Q: What surface of the target does this binder cover?

A: The target is a transcriptional regulator from Methanospirillum. The binder, a nanobody, covers two helical stretches, the loop between them and some neighbouring strands, a surface that mixes hydrophobic and charged side chains. All structures and binding effects here are computed, not measured.

Q: The target sequence is: MRKDDFLEIIHATADLNSQTVSLIRIMILWALNDVSPDGVTARHLKGALQVHEGSLYSNLDALERMGYIQSQMTRFESKEIKMYTITPAGLEEWKKLSRWFQMITRCHEDGQ

The starting nanobody is: QVQLQESGGGLVQAGGSLRLSCTYSGQVSSWYTMGWFRQAPGKERETVATIFLVDGDTQYADAVKGRFTISRDNAKDTVYLEMNSLKPEDTAVYYCASNRGYRPGTGYSNWGQGTQVTVSS

This is the structural model for those sequences.
């Protein structure tokens, strides 16, 4: 690993919010980034990501408290549905995380 | 960016069946909702059925529940509306539409040209 790559990775790591670094939180941010600026429901996230309901809700709450996602009620016929969208802050954090992954994997591939 | 083309409309007797097709192209991902809408002369356009492509989750208007089925063939980039037990009240122009994300209501961003369905008594 080159010295320049080492320092870039250390700086990028320090710039991440470590509270987003979990498999389920990464997958939530990934999904909501992909649909941005529109949203999906928790039920759709559970099915698409194949995660347990309780784990999903606790992590949605955590990401919302961090300001990375938000929820709003949408009405369809006689039903109200809670929709989740990623916020501008969440999009920025996803970009940092995505870049960090590219740096870690690129550095490994180049160093081999 | 999404292009939609409906086909399969026509004239059918009351009690009959018809299958509409909607082929889509462009930037469509599994996180898109596809829908069928209809508009009779002098009436507002209304939702008929929707399908969320990622998991196939469907929604139907009350007026068509049990008679219409929305389905998808992702290999052919096509969404279908199977219409059974047709009534004269089902006469309308039927539109295919799409939107990014889950969209159970109206406000879709991409629309087809429409196909006429006429149900005679």
């Amino acid at each position: 690993m080159r010295k320049d790559d080492f320092l870039e990775i250390i700086h990028a790591t320090a710039d991440l919010n470590s509270q987003t670094v979990s498999l389920i939180r990464i997958m939530i941010l990934w999904a909501l980034n992909d649909v941005s600026p529109d949203g999906v429901t928790a039920r759709h996230l559970k099915g698409a990501l194949q995660v347990h309901e309780g784990s999903l809700y606790s992590n949605l709450d955590a990401l919302e408290r961090m300001g990375y996602i938000q929820s709003q009620m949408t009405r369809f016929e006689s039903k109200e549905i809670k929709m989740y969208t990623i916020t501008p802050a969440g999009l920025e954090e996803w970009k940092k995380l995505s870049r960090w992954f590219q740096m870690i994997t690129r550095c490994h591939e180049d160093g081999q | 960016q999404v292009q939609l083309q409906e086909s399969g409309g026509g004239l059918v007797q009351a009690g009959g069946s018809l299958r509409l097709s909607c082929t889509y192209s462009g930037q469509v991902s599994s996180w898109y909702t596809m829908g069928w809408f209809r508009q009779a002369p002098g009436k507002e356009r209304e939702t008929v059925a929707t399908i969320f492509l990622v998991d196939g989750d469907t929604q139907y208007a009350d007026a068509v529940k049990g008679r219409f089925t929305i389905s998808r063939d992702n290999a052919k980039d096509t969404v279908y509306l199977e219409m059974n037990s047709l009534k004269p009240e089902d006469t309308a122009v039927y539109y295919c539409a799409s939107n990014r994300g889950y969209r159970p209501g109206t406000g879709y961003s991409n629309w087809g040209q429409g196909t006429q369905v006429t149900v005679s008594s």

How are changes numbered and compared?

A: Numbering runs sequentially along each chain, without an antibody scheme. Each trial changes the template, meaning the best design so far, and is compared with it.

Q: The binder's Gly101, in CDR3, grazes target Val35, Asp38, Gly39 and Val40. Does G101R disrupt association?

A: Yes, severe disruption is predicted. The variant has no reliable bound pose. Glycine lies close against the target's loop, which probably leaves no room for arginine.

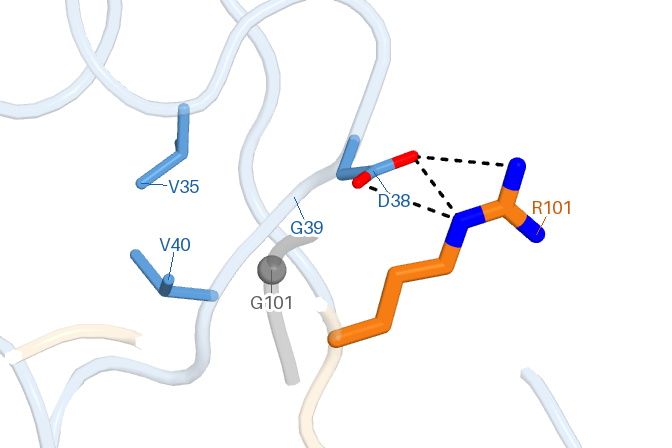
G101R is shown with target Val35, Asp38, Gly39 and Val40, with the old residue gray, the new one orange and the target's residues blue. Each close-up shows one of several predicted models, with close polar atoms joined by dashes; some don't hold up in repeat predictions, and the text doesn't count them.

Q: Asn99 in CDR3 hydrogen-bonds to target Asp38. Does N99A improve affinity?

A: No, predicted affinity drops. The binder cannot be placed with confidence, but alanine's methyl group cannot make that hydrogen bond, which may account for the loss.

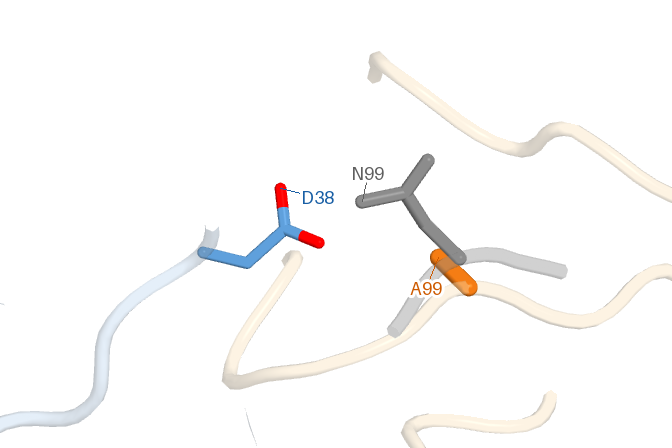
N99A is shown with target Asp38.

Q: G101Y puts an aromatic ring where the binder's glycine skims target Val35 and the adjoining loop. Is it expected to increase affinity?

A: No, a decrease is expected. Again no dependable pose emerges. Tyrosine is uncharged, so bulk is the likelier problem it shares with arginine.

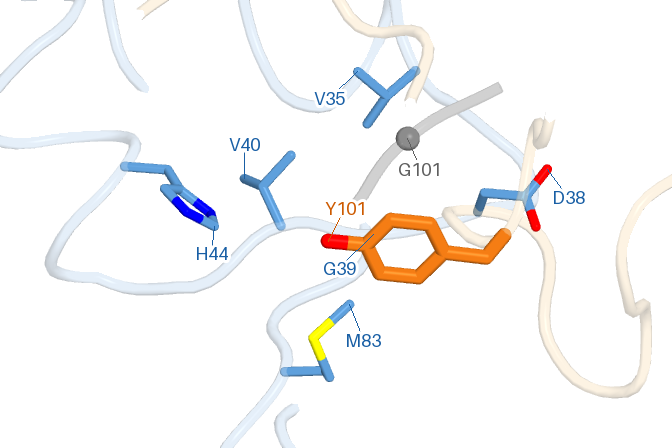
G101Y is laid onto the earlier design's pose, beside target Val35, Asp38, Gly39, Val40, His44 and Met83.

Q: N99L and Y102T come together in CDR3. Asn99 bonds to target Asp38, while Tyr102 makes a backbone-to-backbone hydrogen bond with target Gly39 and rests against Val40, Thr41, His44, Ile81 and Met83. Does the pair sacrifice binding strength?

A: Yes, predicted strength falls, and the pose is uncertain. Leucine lacks the amide and threonine lacks the broad ring, so either or both could be responsible.

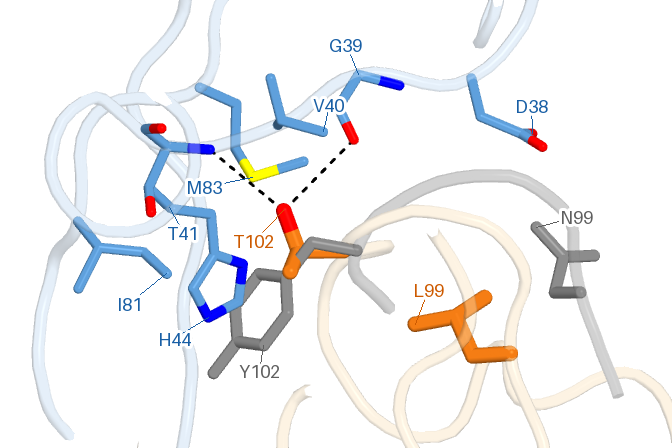
N99L and Y102T are shown with target Asp38, Gly39, Val40, Thr41, His44, Ile81 and Met83.

Q: Pro104 in CDR3 lies against Phe76 and Ile81 on the target's strands. Is P104V likely to reinforce the interaction?

A: Yes, a large gain is predicted, and P104V joins the template. Val104 keeps target Phe76 and meets Thr74 instead of Ile81. Elsewhere, binder Trp31, Asp55 and Asp57 gain packing against target Trp30, Gly47 and His44 respectively, while binder Trp31 and Tyr102 leave target Val40. The branched valine may suit the strand surface, or removing proline's backbone constraint may let the binder settle differently.

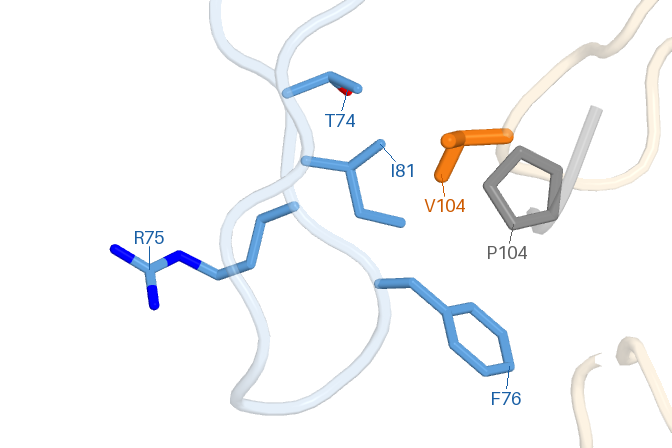
P104V is shown with target Thr74, Arg75, Phe76 and Ile81.

Q: Arg100 in CDR3 forms a salt bridge with target Asp34, hydrogen-bonds to its backbone and leans on Val35. Following R100N, how does the binder compare with the template?

A: It is predicted to bind far worse. Asn100 hydrogen-bonds to target Asp38 instead. Binder Trp31 regains target Val40, but binder Phe52 loses it, Tyr102 loses target Met83, and Asp62 loses a backbone hydrogen bond to target Glu77. Arginine's reach and positive charge probably anchor the loop to the helix in a way that asparagine cannot.

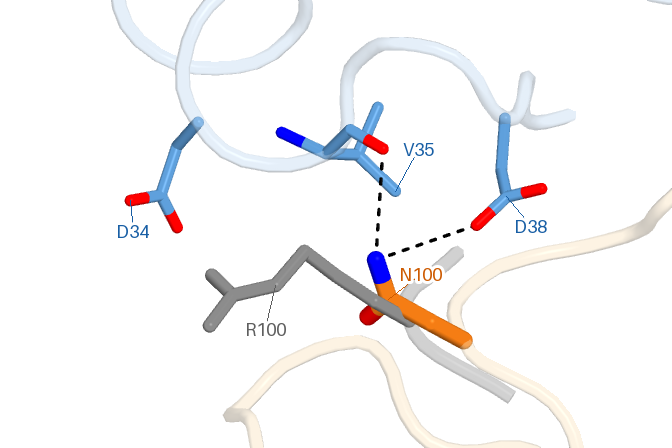
R100N is shown with target Asp34, Val35 and Asp38.

Q: In this template, the binder's Asn99 only brushes target Asp38. Does N99D disrupt association?

A: Yes, modelled association is much weaker. Asp99 has no stable target contact. Binder Trp31 shifts from target Trp30 toward Asp34 and Val40, and packing at target Gly47 and Glu77 is lost. Repulsion from Asp38 is a plausible cause. Together with the alanine result, this suggests that a neutral hydrogen-bond donor suits the position.

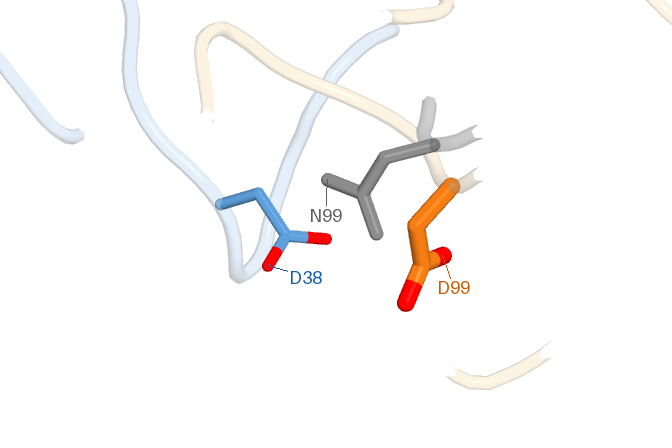
N99D is shown with target Asp38.

Q: Asp57 in CDR2 sits against Arg43 and His44 on a target helix, forming a salt bridge with Arg43. Does D57L improve affinity?

A: Yes, predicted affinity improves, and D57L is carried forward. Leucine touches the same residues without the salt bridge, and binder Phe52 loses contact with target Val40. Covering arginine's hydrocarbon stem and histidine's ring may be worth more than a charge pair, which must shed water to form.

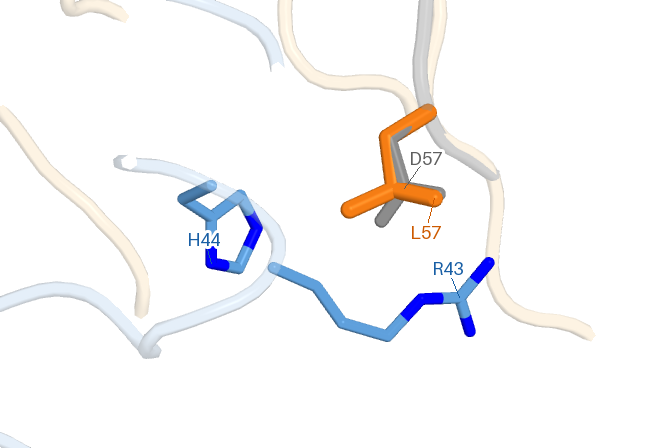
D57L is shown with target Arg43 and His44.

Q: The binder's Tyr102 now contacts target Val40, Thr41, His44 and Met83, alongside its backbone bond to Gly39. Is Y102N expected to increase affinity?

A: No, a large decrease is expected. Asn102 retains the backbone bond and touches His44 and Met83, but loses Val40 and Thr41. Binder Trp31 also trades target Leu49 for Val40. The backbone bond appears insufficient without a broad ring filling the space around it.

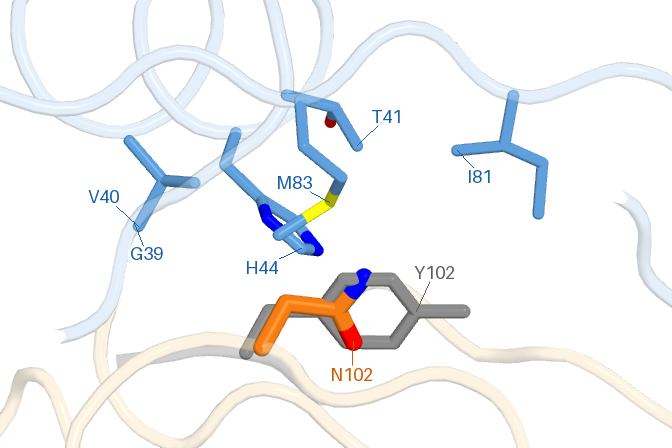
Y102N is shown with target Gly39, Val40, Thr41, His44, Ile81 and Met83.

Q: Phe52 in CDR2 rests on target His44. Does F52V sacrifice binding strength?

A: Yes, computed strength falls sharply, leaving no trustworthy pose. Valine is still hydrophobic, so the position probably needs phenylalanine's reach or flat face against the histidine.

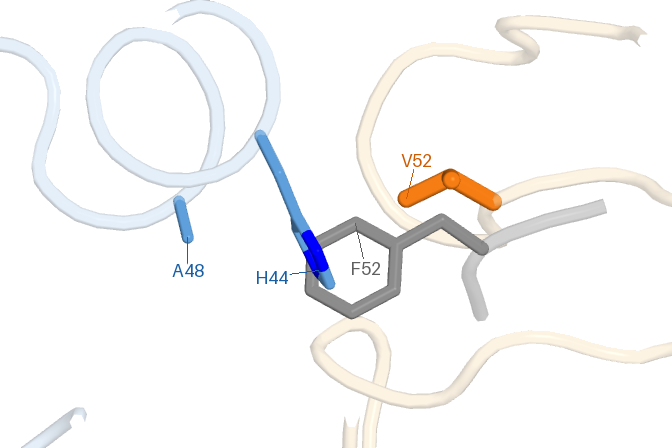
F52V is shown with target His44 and Ala48.

Q: F52I and Y102D replace both the binder's ring on target His44 and its ring over Val40, Thr41, His44 and Met83. Are they likely to reinforce the interaction?

A: No, it is predicted to be badly undermined. No reliable pose is available, and the two effects cannot be separated. The result fits a need for both rings, and burying aspartate on a partly hydrophobic patch could add a penalty.

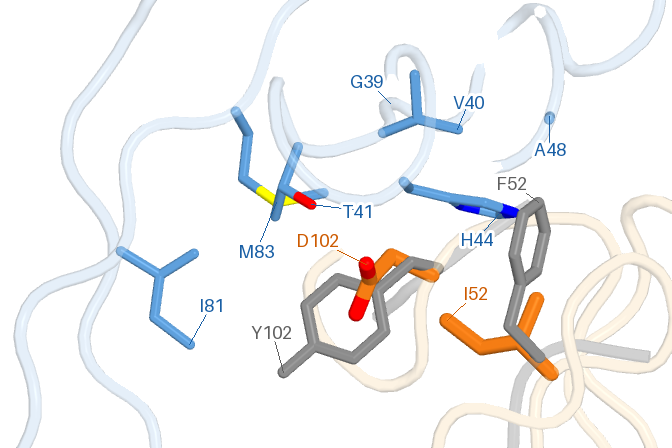
F52I and Y102D are shown with target Gly39, Val40, Thr41, His44, Ala48, Ile81 and Met83.

Q: The binder's Leu57 lies against target Arg43 and His44. Following L57Y, how does binding compare with the template's?

A: It is predicted to be comparable, so leucine stays. Tyr57 covers the same residues, and binder Asp55 gains a salt bridge with target Arg43 without an evident net benefit. Either an aliphatic or an aromatic side chain seems able to supply this packing.

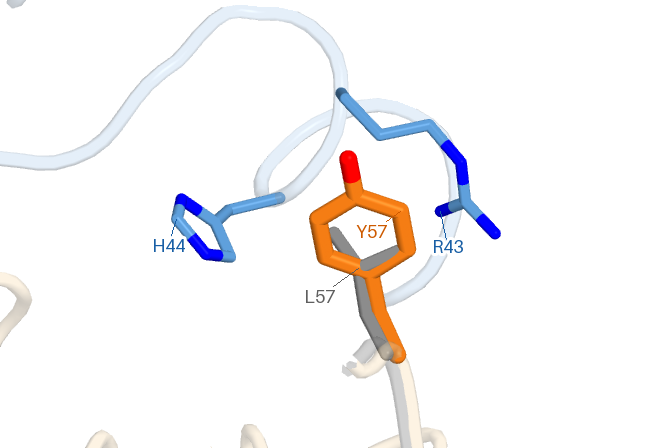
L57Y is shown with target Arg43 and His44.

Q: Trp31 in CDR1 contacts target Trp30, Ala31, Asp34, Val35, Leu45, Ala48 and Leu49, while Asp55 in CDR2 touches target Gly47. Do W31F and D55G together disrupt association?

A: No, predicted association improves, and both enter the template. Phe31 keeps only target Trp30, Ala31, Asp34 and Val35, and Gly55 scarcely reaches Gly47. Binder Ser29 and Asn99 gain hydrogen bonds to target Asp34 and Asp38 respectively, and binder Phe52 regains target Val40. Smaller residues may let their neighbours seat better, but neither change can be credited alone.

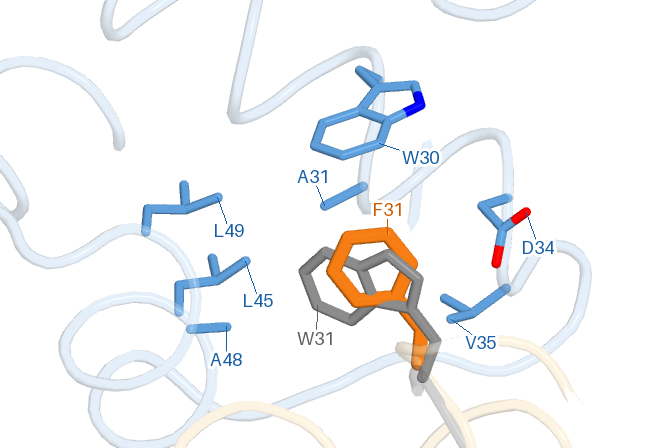
W31F is shown with target Trp30, Ala31, Asp34, Val35, Leu45, Ala48 and Leu49.

Q: The binder's Gly101 still lightly touches target Val35, Gly39 and Val40. Does G101H improve affinity in this template?

A: No, predicted affinity drops steeply, and no convincing pose is found. As with arginine and tyrosine, the side chain probably blocks CDR3's close approach.

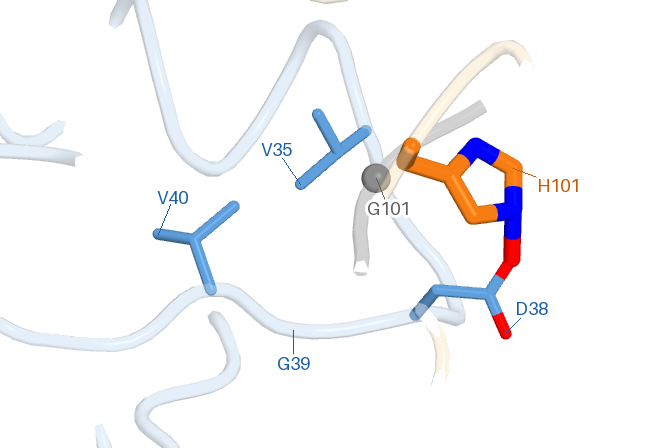
G101H is shown with target Val35, Asp38, Gly39 and Val40.

Q: Arg103 in CDR3 lies against target Asp38 and forms a salt bridge with it. Is R103Y expected to increase affinity?

A: No, a decrease is expected. Tyr103 makes only glancing contact with Asp38, and binder Ser29 loses its hydrogen bond to target Asp34. A neutral ring seems a poor substitute for positive charge beside this acidic residue.

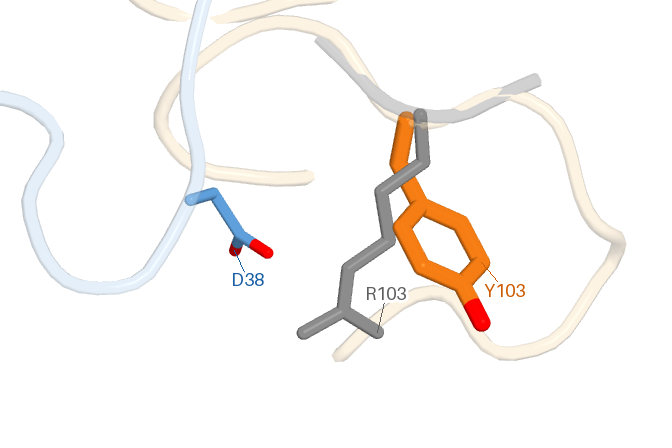
R103Y is shown with target Asp38.

Q: The binder's Tyr102 bonds through its backbone to target Gly39 and covers Val40, Thr41, His44, Ile81 and Met83. Does Y102P sacrifice binding strength?

A: Yes, a large loss is predicted, with no well-defined pose. Proline has neither an aromatic ring nor a backbone amide hydrogen, so it could spoil both the packing and the pairing with Gly39.

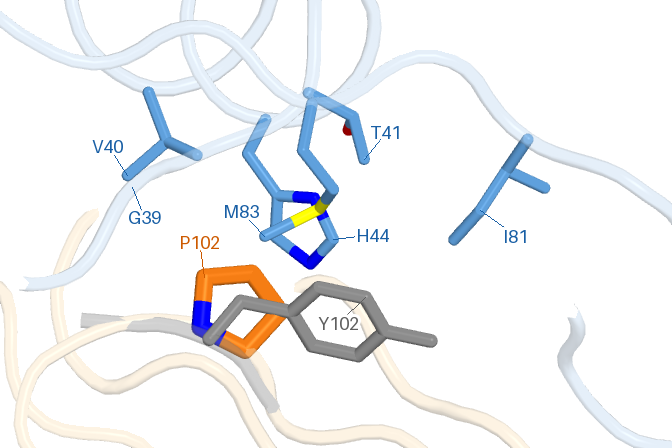
Y102P is shown with target Gly39, Val40, Thr41, His44, Ile81 and Met83.

Q: Which design is best overall?

A: The one carrying W31F, D55G, D57L and P104V, which has a confidently modelled interface and is predicted to bind far better than the start. Its sequence is: QVQLQESGGGLVQAGGSLRLSCTYSGQVSSFYTMGWFRQAPGKERETVATIFLVGGLTQYADAVKGRFTISRDNAKDTVYLEMNSLKPEDTAVYYCASNRGYRVGTGYSNWGQGTQVTVSS

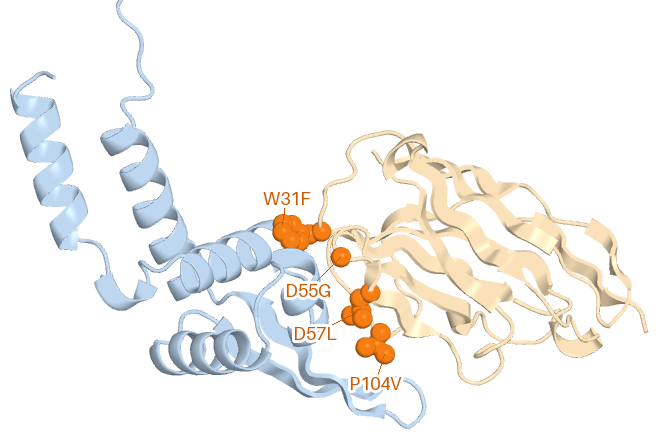
The final complex is shown with the target pale blue, the binder pale orange and the side chains that differ from the start as orange spheres.

Q: What does this target want from a binder?

A: The predictions favor a CDR3 fitted closely to the target's loop, with glycine at binder position 101 and tyrosine at 102, pairing with target Gly39 and covering the surface beside it. They favor arginines at 100 and 103 facing target Asp34 and Asp38, and a neutral asparagine at 99.

Around that core, they favor phenylalanine at binder position 52 against target His44, leucine or tyrosine at 57 against Arg43 and His44, and valine at 104 against Thr74 and Phe76. Phenylalanine at 31 and glycine at 55 are supported only as a pair.

They argue against bulk at binder position 101, alanine or negative charge at 99, removing the rings at 52 or 102, and giving up either arginine. Salt bridges need judging individually: those to the target's aspartates appear worth keeping, whereas beside its Arg43, uncharged packing is predicted to serve better.